Target, an archaeal DUF4352 domain-containing protein: MKAYTPLVLILMMTACLSGCTGDPDFGANISVTGVVADSDADFCGDEDEGTHCDTLTVSIEVTGESDFSTNMFYWEAVADDGSITSAPWVNGPDACAAGFTCEVTLDFDVADGAQLVELRWNNIFDEVDCEISGVY

Starting design, an 88-residue minibinder: SKKKERRYLVKLVKKVAKLFVKNGFRAEPNAEDKTHLVIYIRYKGEEEIEAIINVYSLDNQFETDGDGEVLAEFDDLLEFAKQWIKAN

The site on the target combines exposed hydrophobic side chains (Phe43, Met72, Phe73, Trp89, Ile124, Phe125) with many acidic ones, including Asp46, Asp48, Glu49, Asp109 and Asp126. The binder meets it mainly with its first helix, its first strand and a loop residue just beyond. All structures and binding effects described here are computed predictions, not measurements.

Each mutant is built on the running best, initially the starting design, and compared with it. Changes are always to the binder.

## Mutant 1

What does Pro29Ser/Lys34Gln do? Pro29, in the first strand, packs against target Phe73 and Phe125, and its backbone hydrogen-bonds to target Asn71. Lys34, in a loop, rests on target Trp89.

Result: The mutant ranks far worse, and no reliable pose emerges. Small, polar serine may be a poor substitute for a ring lying against aromatic side chains, but either change could be responsible.

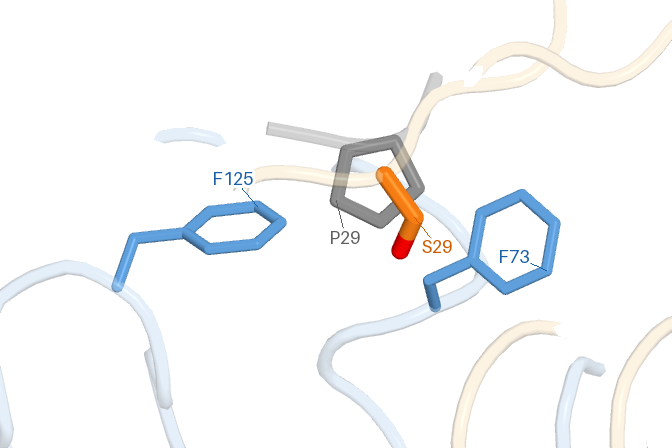
Pro29Ser beside target Phe73 and Phe125, with the old side chain gray, the new one orange and target residues blue. Dashes in these pictures mark polar contacts in a single prediction; the text follows the consensus of the predictions, so the two can differ.

## Mutant 2

How does Asn30Ala/Lys34Glu fare? Asn30, in the first strand, hydrogen-bonds to target Asn71, while Lys34 lies against target Trp89.

Result: It ranks lower, again without a trustworthy pose. Alanine has no side-chain hydrogen bond to offer, and glutamate brings negative charge to an acidic target. Both are plausible costs.

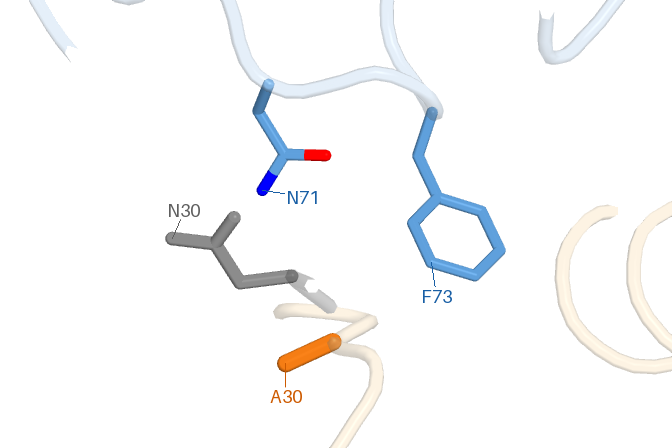
Asn30Ala with target Asn71 and Phe73.

## Mutant 3

What happens with Lys3His/Lys4Arg, at the start of the first helix? Lys3 packs on target Asp109 and forms a salt bridge with it. Lys4 only grazes target Asp48.

Result: The calculation favors this mutant, which becomes the running best. His3 just reaches target Asp46, Arg4 has no steady partner, and binder Ala17 loses its packing on target Phe125. These contacts do not explain the gain.

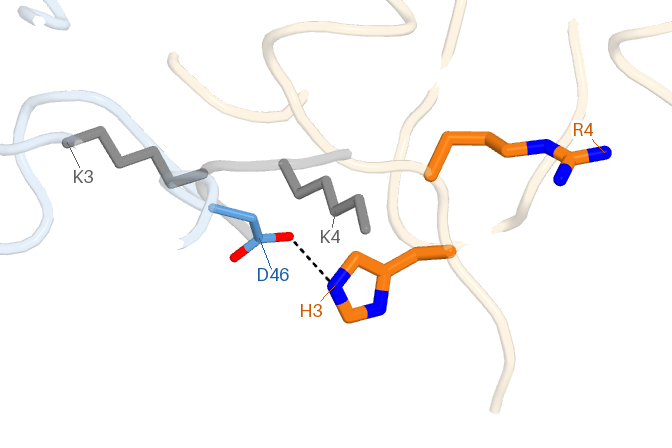
Lys3His/Lys4Arg near target Asp46, with the old binder laid onto the new pose.

## Mutant 4

What is the effect of His3Tyr/Glu28Asp? His3 brushes target Asp46, and Glu28, in the first strand, packs against target Phe125.

Result: The modelled interface deteriorates. Tyr3 makes the same faint contact as histidine, while Asp28 makes no steady one. Aspartate, one methylene shorter, may fail to reach the ring.

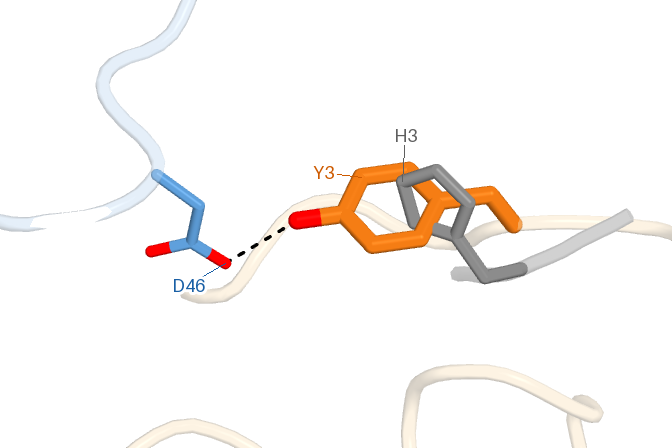
His3Tyr near target Asp46, with the old binder laid onto the new pose.

## Mutant 5

How does Val10Met/Asn30Asp compare? Val10, in the first helix, sits on target Ala87. Asn30 now only skims target Asn71 and Phe73.

Result: This pair ranks worse. Met10 reaches target Met72 as well as Ala87, but binder Ala31 loses its own contact with Met72. Asp30 touches as lightly as asparagine. Methionine may merely displace existing packing, or the added negative charge may be unwelcome.

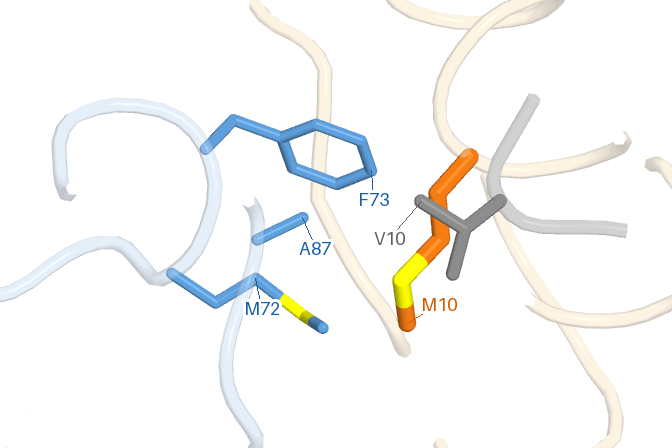
Val10Met among target Met72, Phe73 and Ala87.

## Mutant 6

What about His3Tyr/Glu28Lys? As before, His3 is at the edge of target Asp46 and Glu28 lies on target Phe125.

Result: The mutant is disfavored. Tyr3 still hardly meets Asp46, and Lys28 leaves Phe125 for glancing contacts with target Asn71 and Tyr74. Lost packing could explain both this mutant and mutant 4, but so could the tyrosine they share.

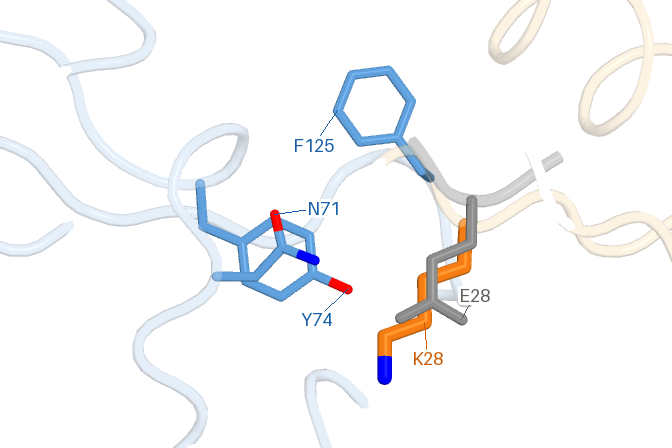
Glu28Lys with target Asn71, Tyr74 and Phe125.

## Mutant 7

What follows from Arg7His/Asn30His? Arg7, in the first helix, forms salt bridges with target Asp48 and Asp109. Asn30 lightly touches target Asn71 and Phe73.

Result: It ranks below the running best. His7 holds no steady contact, and His30 just grazes Phe73. Histidine is shorter than arginine and mostly uncharged, so the lost salt bridges are a likely cause.

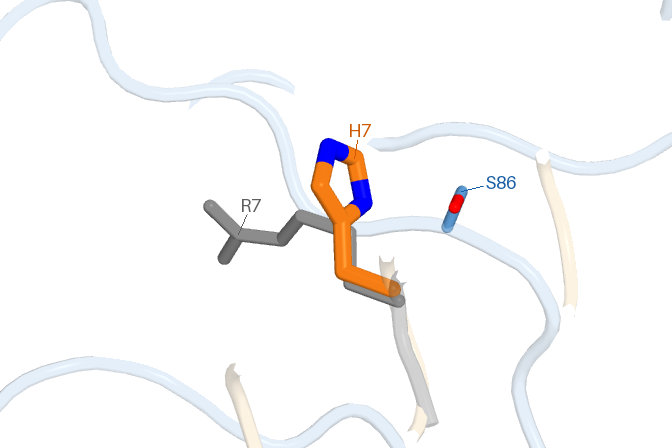
Arg7His near target Ser86, with the old binder laid onto the new pose.

## Mutant 8

And Arg7His/Asn30Gln? The same residues are replaced: Arg7, paired with target Asp48 and Asp109, and Asn30, near target Asn71 and Phe73.

Result: This version also ranks worse, and the pose shifts. His7 only brushes target Ser86, while Gln30 keeps the faint contacts of asparagine. The repeat points toward the loss of arginine, although position 30 changes both times.

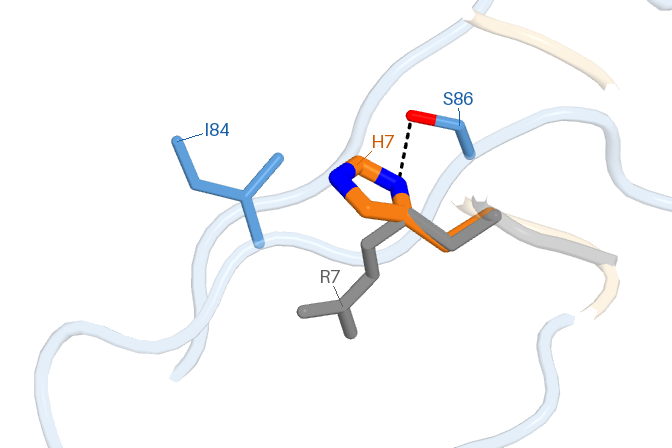
Arg7His near target Ile84 and Ser86, with the old binder laid onto the new pose.

## Mutant 9

What does Arg6Trp/Asn54His do? Arg6, in the first helix, hydrogen-bonds to the backbone of target Ala87. Asn54, in the third strand, has no steady contact with the target.

Result: The modelled interface improves, making this the running best. Trp6 packs against target Phe43, Met72 and Trp89. Binder His3 gains packing on Phe43 and binder Val10 on Met72, which binder Ala31 releases. His54 stays out of contact, so the broad indole covering a hydrophobic patch is the likelier cause, though it is not tested alone.

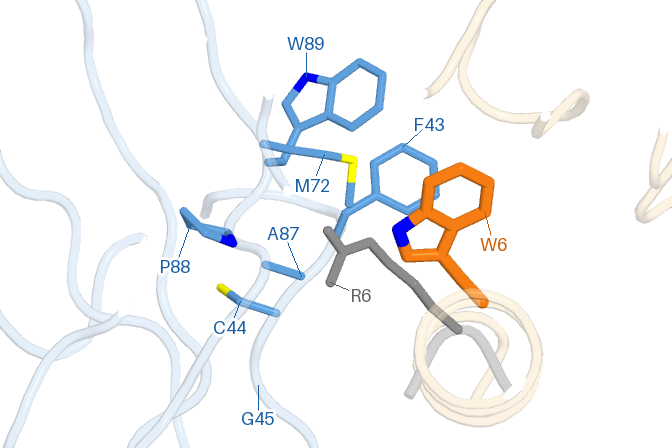
Arg6Trp with target Phe43, Cys44, Gly45, Met72, Ala87, Pro88 and Trp89.

## Mutant 10

How does Glu28Trp/Lys34Met fare? Glu28 now makes only light contact with target Asn71, Tyr74 and Phe125. Lys34 packs on target Phe43 and Trp89.

Result: The ranking falls steeply, even though binder Asn30 regains its hydrogen bond to Asn71. Trp28 merely skims Asn71 and Tyr74, and Met34 keeps Trp89 but loses Phe43. Lysine may suit this spot because its chain can lie on aromatic rings while its charge complements an acidic surface. The bulk of Trp28 could also contribute.

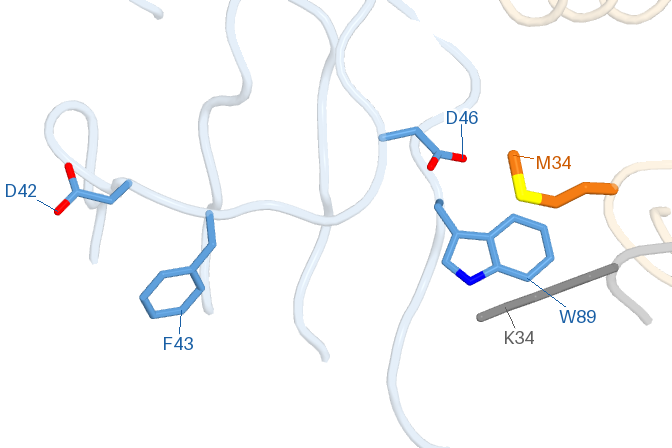
Lys34Met with target Asp42, Phe43, Asp46 and Trp89.

## Mutant 11

What is the effect of Arg4His/Lys18Arg, both in the first helix? Arg4 now forms a salt bridge with target Glu49. Lys18 grazes target Ile124 and Phe125.

Result: The ranking is about level, and the running best stays. His4 has no steady partner and binder Arg7 loses packing on target Asp109, while Arg18 settles against Phe125. The effects may cancel, or each may be small.

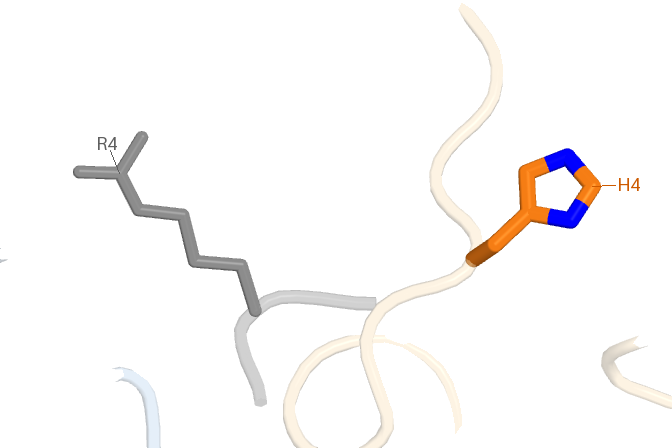
Arg4His, with the old binder laid onto the new pose and no target residue close enough to be drawn.

## Mutant 12

How does Asp33Tyr/Leu37Val compare? Asp33, in the first strand, just touches target Trp89. Leu37, in the second, packs on target Phe73.

Result: The calculation disfavors it. Tyr33 finds no steady contact, while Val37 still meets Phe73. Packing is lost between binder His3 and target Phe43, binder Trp6 and target Trp89, and binder Arg7 and target Asp109. One or both changes may disturb how the helix sits.

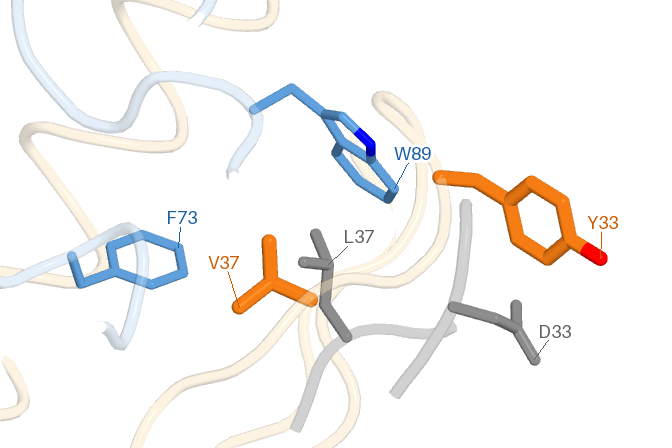
Asp33Tyr/Leu37Val with target Phe73 and Trp89.

## Mutant 13

What happens with Lys14Leu/Lys18Ala? Lys14, in the first helix, packs on target Phe73 and hydrogen-bonds to target Ser86. Lys18 lightly touches target Ile124 and Phe125.

Result: The two designs rank about the same, so the changes are not kept. Leu14 packs on Phe73 and Phe125, Ala18 is out of contact, and binder Asn30 gains packing on target Asn71. Extra hydrophobic contact may offset the lost hydrogen bond, and position 18 appears tolerant.

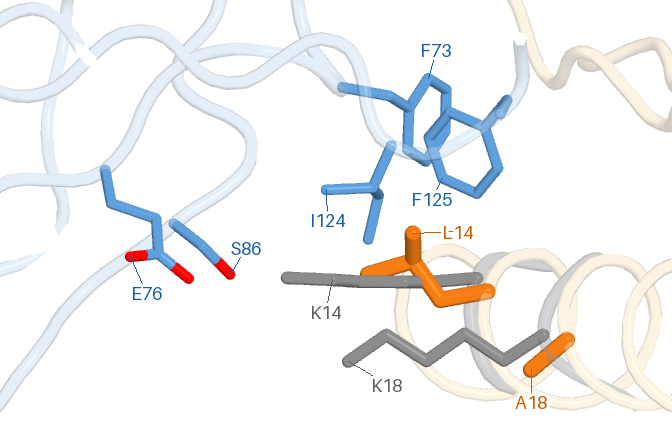
Lys14Leu/Lys18Ala with target Phe73, Glu76, Ser86, Ile124 and Phe125.

## Mutant 14

What does Val13Ile/Pro29Leu do? Val13, in the first helix, and Pro29 both pack on target Phe73. Pro29 also meets target Phe125 and makes its backbone hydrogen bond to target Asn71.

Result: The mutant ranks much lower, and the pose moves. Ile13 loses steady contact, and Leu29 keeps Asn71 and Phe73 but not Phe125. The binder's helix gains contacts with target Ala87 and the Phe73 backbone, but lets go of target Phe43, and binder Trp6 leaves target Trp89. Larger side chains around Phe73 may push the binder out of position.

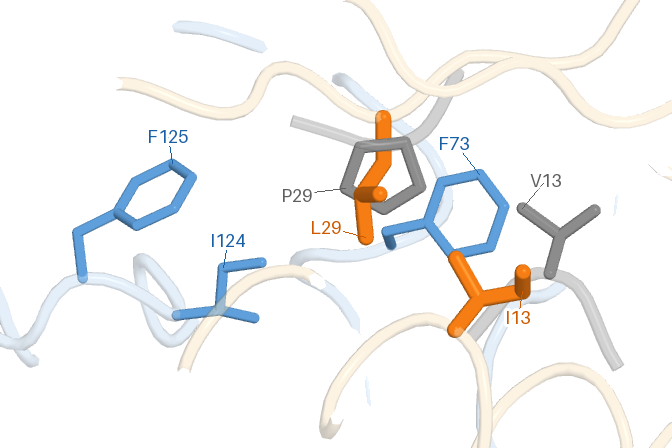
Val13Ile/Pro29Leu with target Phe73, Ile124 and Phe125.

## Mutant 15

And Arg4Lys/Pro29Leu? Arg4 pairs with target Glu49, while Pro29 contacts target Asn71, Phe73 and Phe125.

Result: Here the modelled interface deteriorates sharply. Lys4 packs on target Asp48 without the salt bridge, and Leu29 again misses Phe125. Binder His3 and Trp6 lose target Phe43, and binder Val10 moves from target Met72 to Ala87. All three mutants lacking Pro29 rank far worse, suggesting that its compact, rigid ring matters more than hydrophobicity alone.

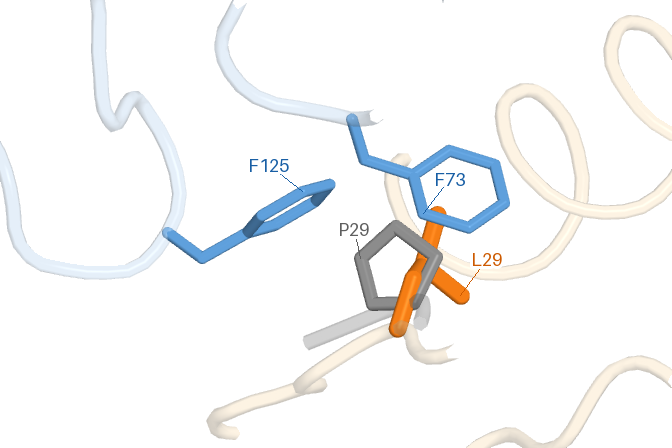
Pro29Leu with target Phe73 and Phe125.

## Mutant 16

How does Tyr43Arg/Glu63Leu fare? Binder Tyr43 lies in a loop and binder Glu63 in the fourth strand. Neither has a steady contact with the target.

Result: It ranks higher and becomes the running best. Neither new residue makes steady contact either. Binder His3 gains packing on target Asp46, and binder Arg7 gains hydrogen bonds to the backbone of target Ser86 and Ala87. Packing is lost between binder Trp6 and target Phe43, and between Arg7 and target Asp109. The effect seems indirect: both changes make the binder's net charge more positive, which may suit this acidic target.

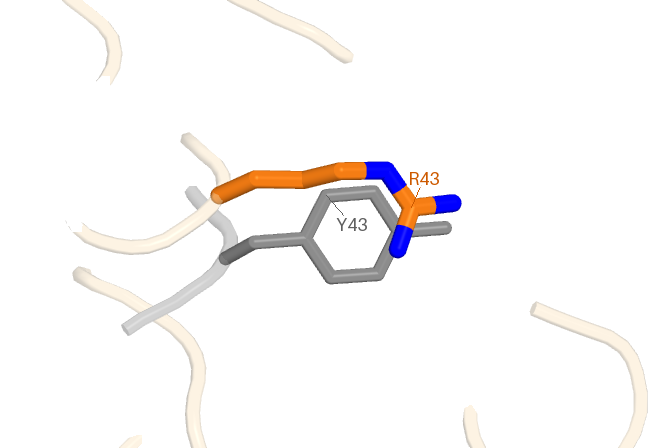
Tyr43Arg, with no target residue close enough to be drawn.

## Mutant 17

What follows from Lys14Asn/Arg26Leu? Lys14 packs on target Phe73 and now forms a salt bridge with target Glu76. Arg26, in the first strand, forms one with target Asp126.

Result: The pair is disfavored. Asn14 keeps Phe73 and Leu26 packs on target Glu127, but both salt bridges disappear. Elsewhere contacts are traded: binder Trp6 regains target Phe43, for example, while binder Pro29 loses target Ile124. The missing charge pairs probably account for the drop, though Lys14 was replaceable in mutant 13.

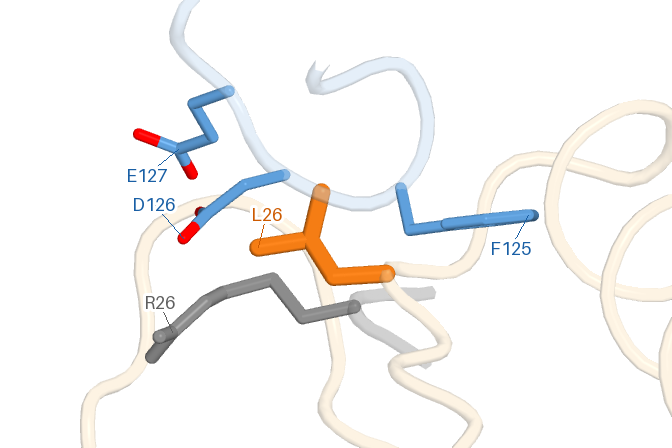
Arg26Leu with target Phe125, Asp126 and Glu127.

## Mutant 18

What is the effect of Arg7Pro/Arg26His? Arg7 hydrogen-bonds to the backbone of target Ser86 and Ala87 and pairs with target Asp109. Arg26 pairs with target Asp126.

Result: This mutant ranks far below the running best, in a shifted pose. Pro7 has no steady contact, His26 only skims target Phe125, and binder His3 loses target Phe43 and Cys44. Besides the lost salt bridges, proline probably distorts the helix, since it lacks a backbone NH to donate.

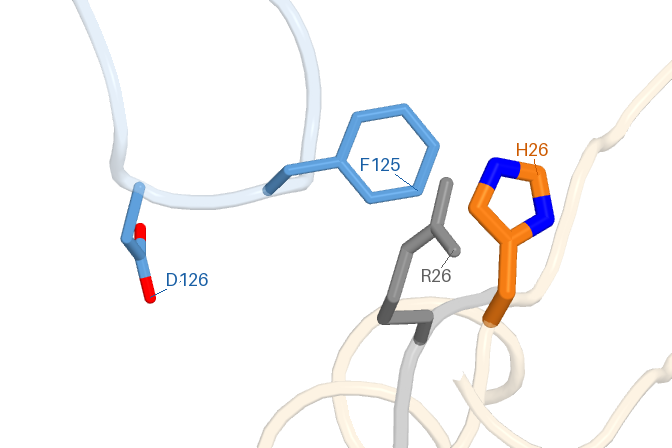
Arg26His with target Phe125 and Asp126.

## What the predictions favor

The best design overall is mutant 16, carrying Lys3His/Lys4Arg/Arg6Trp/Tyr43Arg/Asn54His/Glu63Leu. It ranks far better than the start, and its interface is predicted with confidence.

Final sequence: SKHREWRYLVKLVKKVAKLFVKNGFRAEPNAEDKTHLVIYIRRKGEEEIEAIIHVYSLDNQFLTDGDGEVLAEFDDLLEFAKQWIKAN

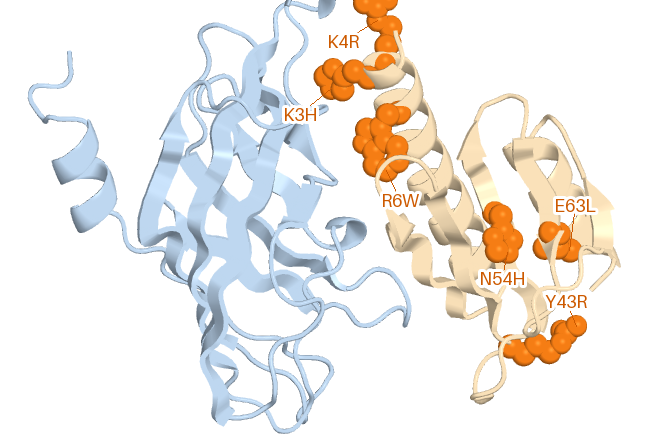
The whole final complex, with the target pale blue, the binder pale orange and the side chains that differ from the start as orange spheres.

The predictions favor close packing around target Phe73, supplied by binder Val10, Val13, Pro29, Leu37 and the chain of Lys14. Proline at 29, which also makes a backbone hydrogen bond to target Asn71, has the strongest case for being kept. Target Trp89 appears to suit a large aromatic at binder position 6 and a lysine at 34. Binder His3 fits against the target loop from Phe43 to Asp46, and binder Glu28 lies on target Phe125.

Around this core, the calculation favors long, positive side chains facing the target's acids, especially binder Arg7 at target Asp109 and binder Arg26 at target Asp126. Binder Arg4, Lys14 and Lys44 add salt bridges, although positions 4 and 14, like 18, can change in some combinations without an evident cost.

Because the changes come in pairs, these preferences remain inferences. They argue against replacing binder Pro29 or Lys34, removing the arginines at 7 and 26, putting proline in the first helix, or adding bulk around target Phe73 on the assumption that larger side chains pack better.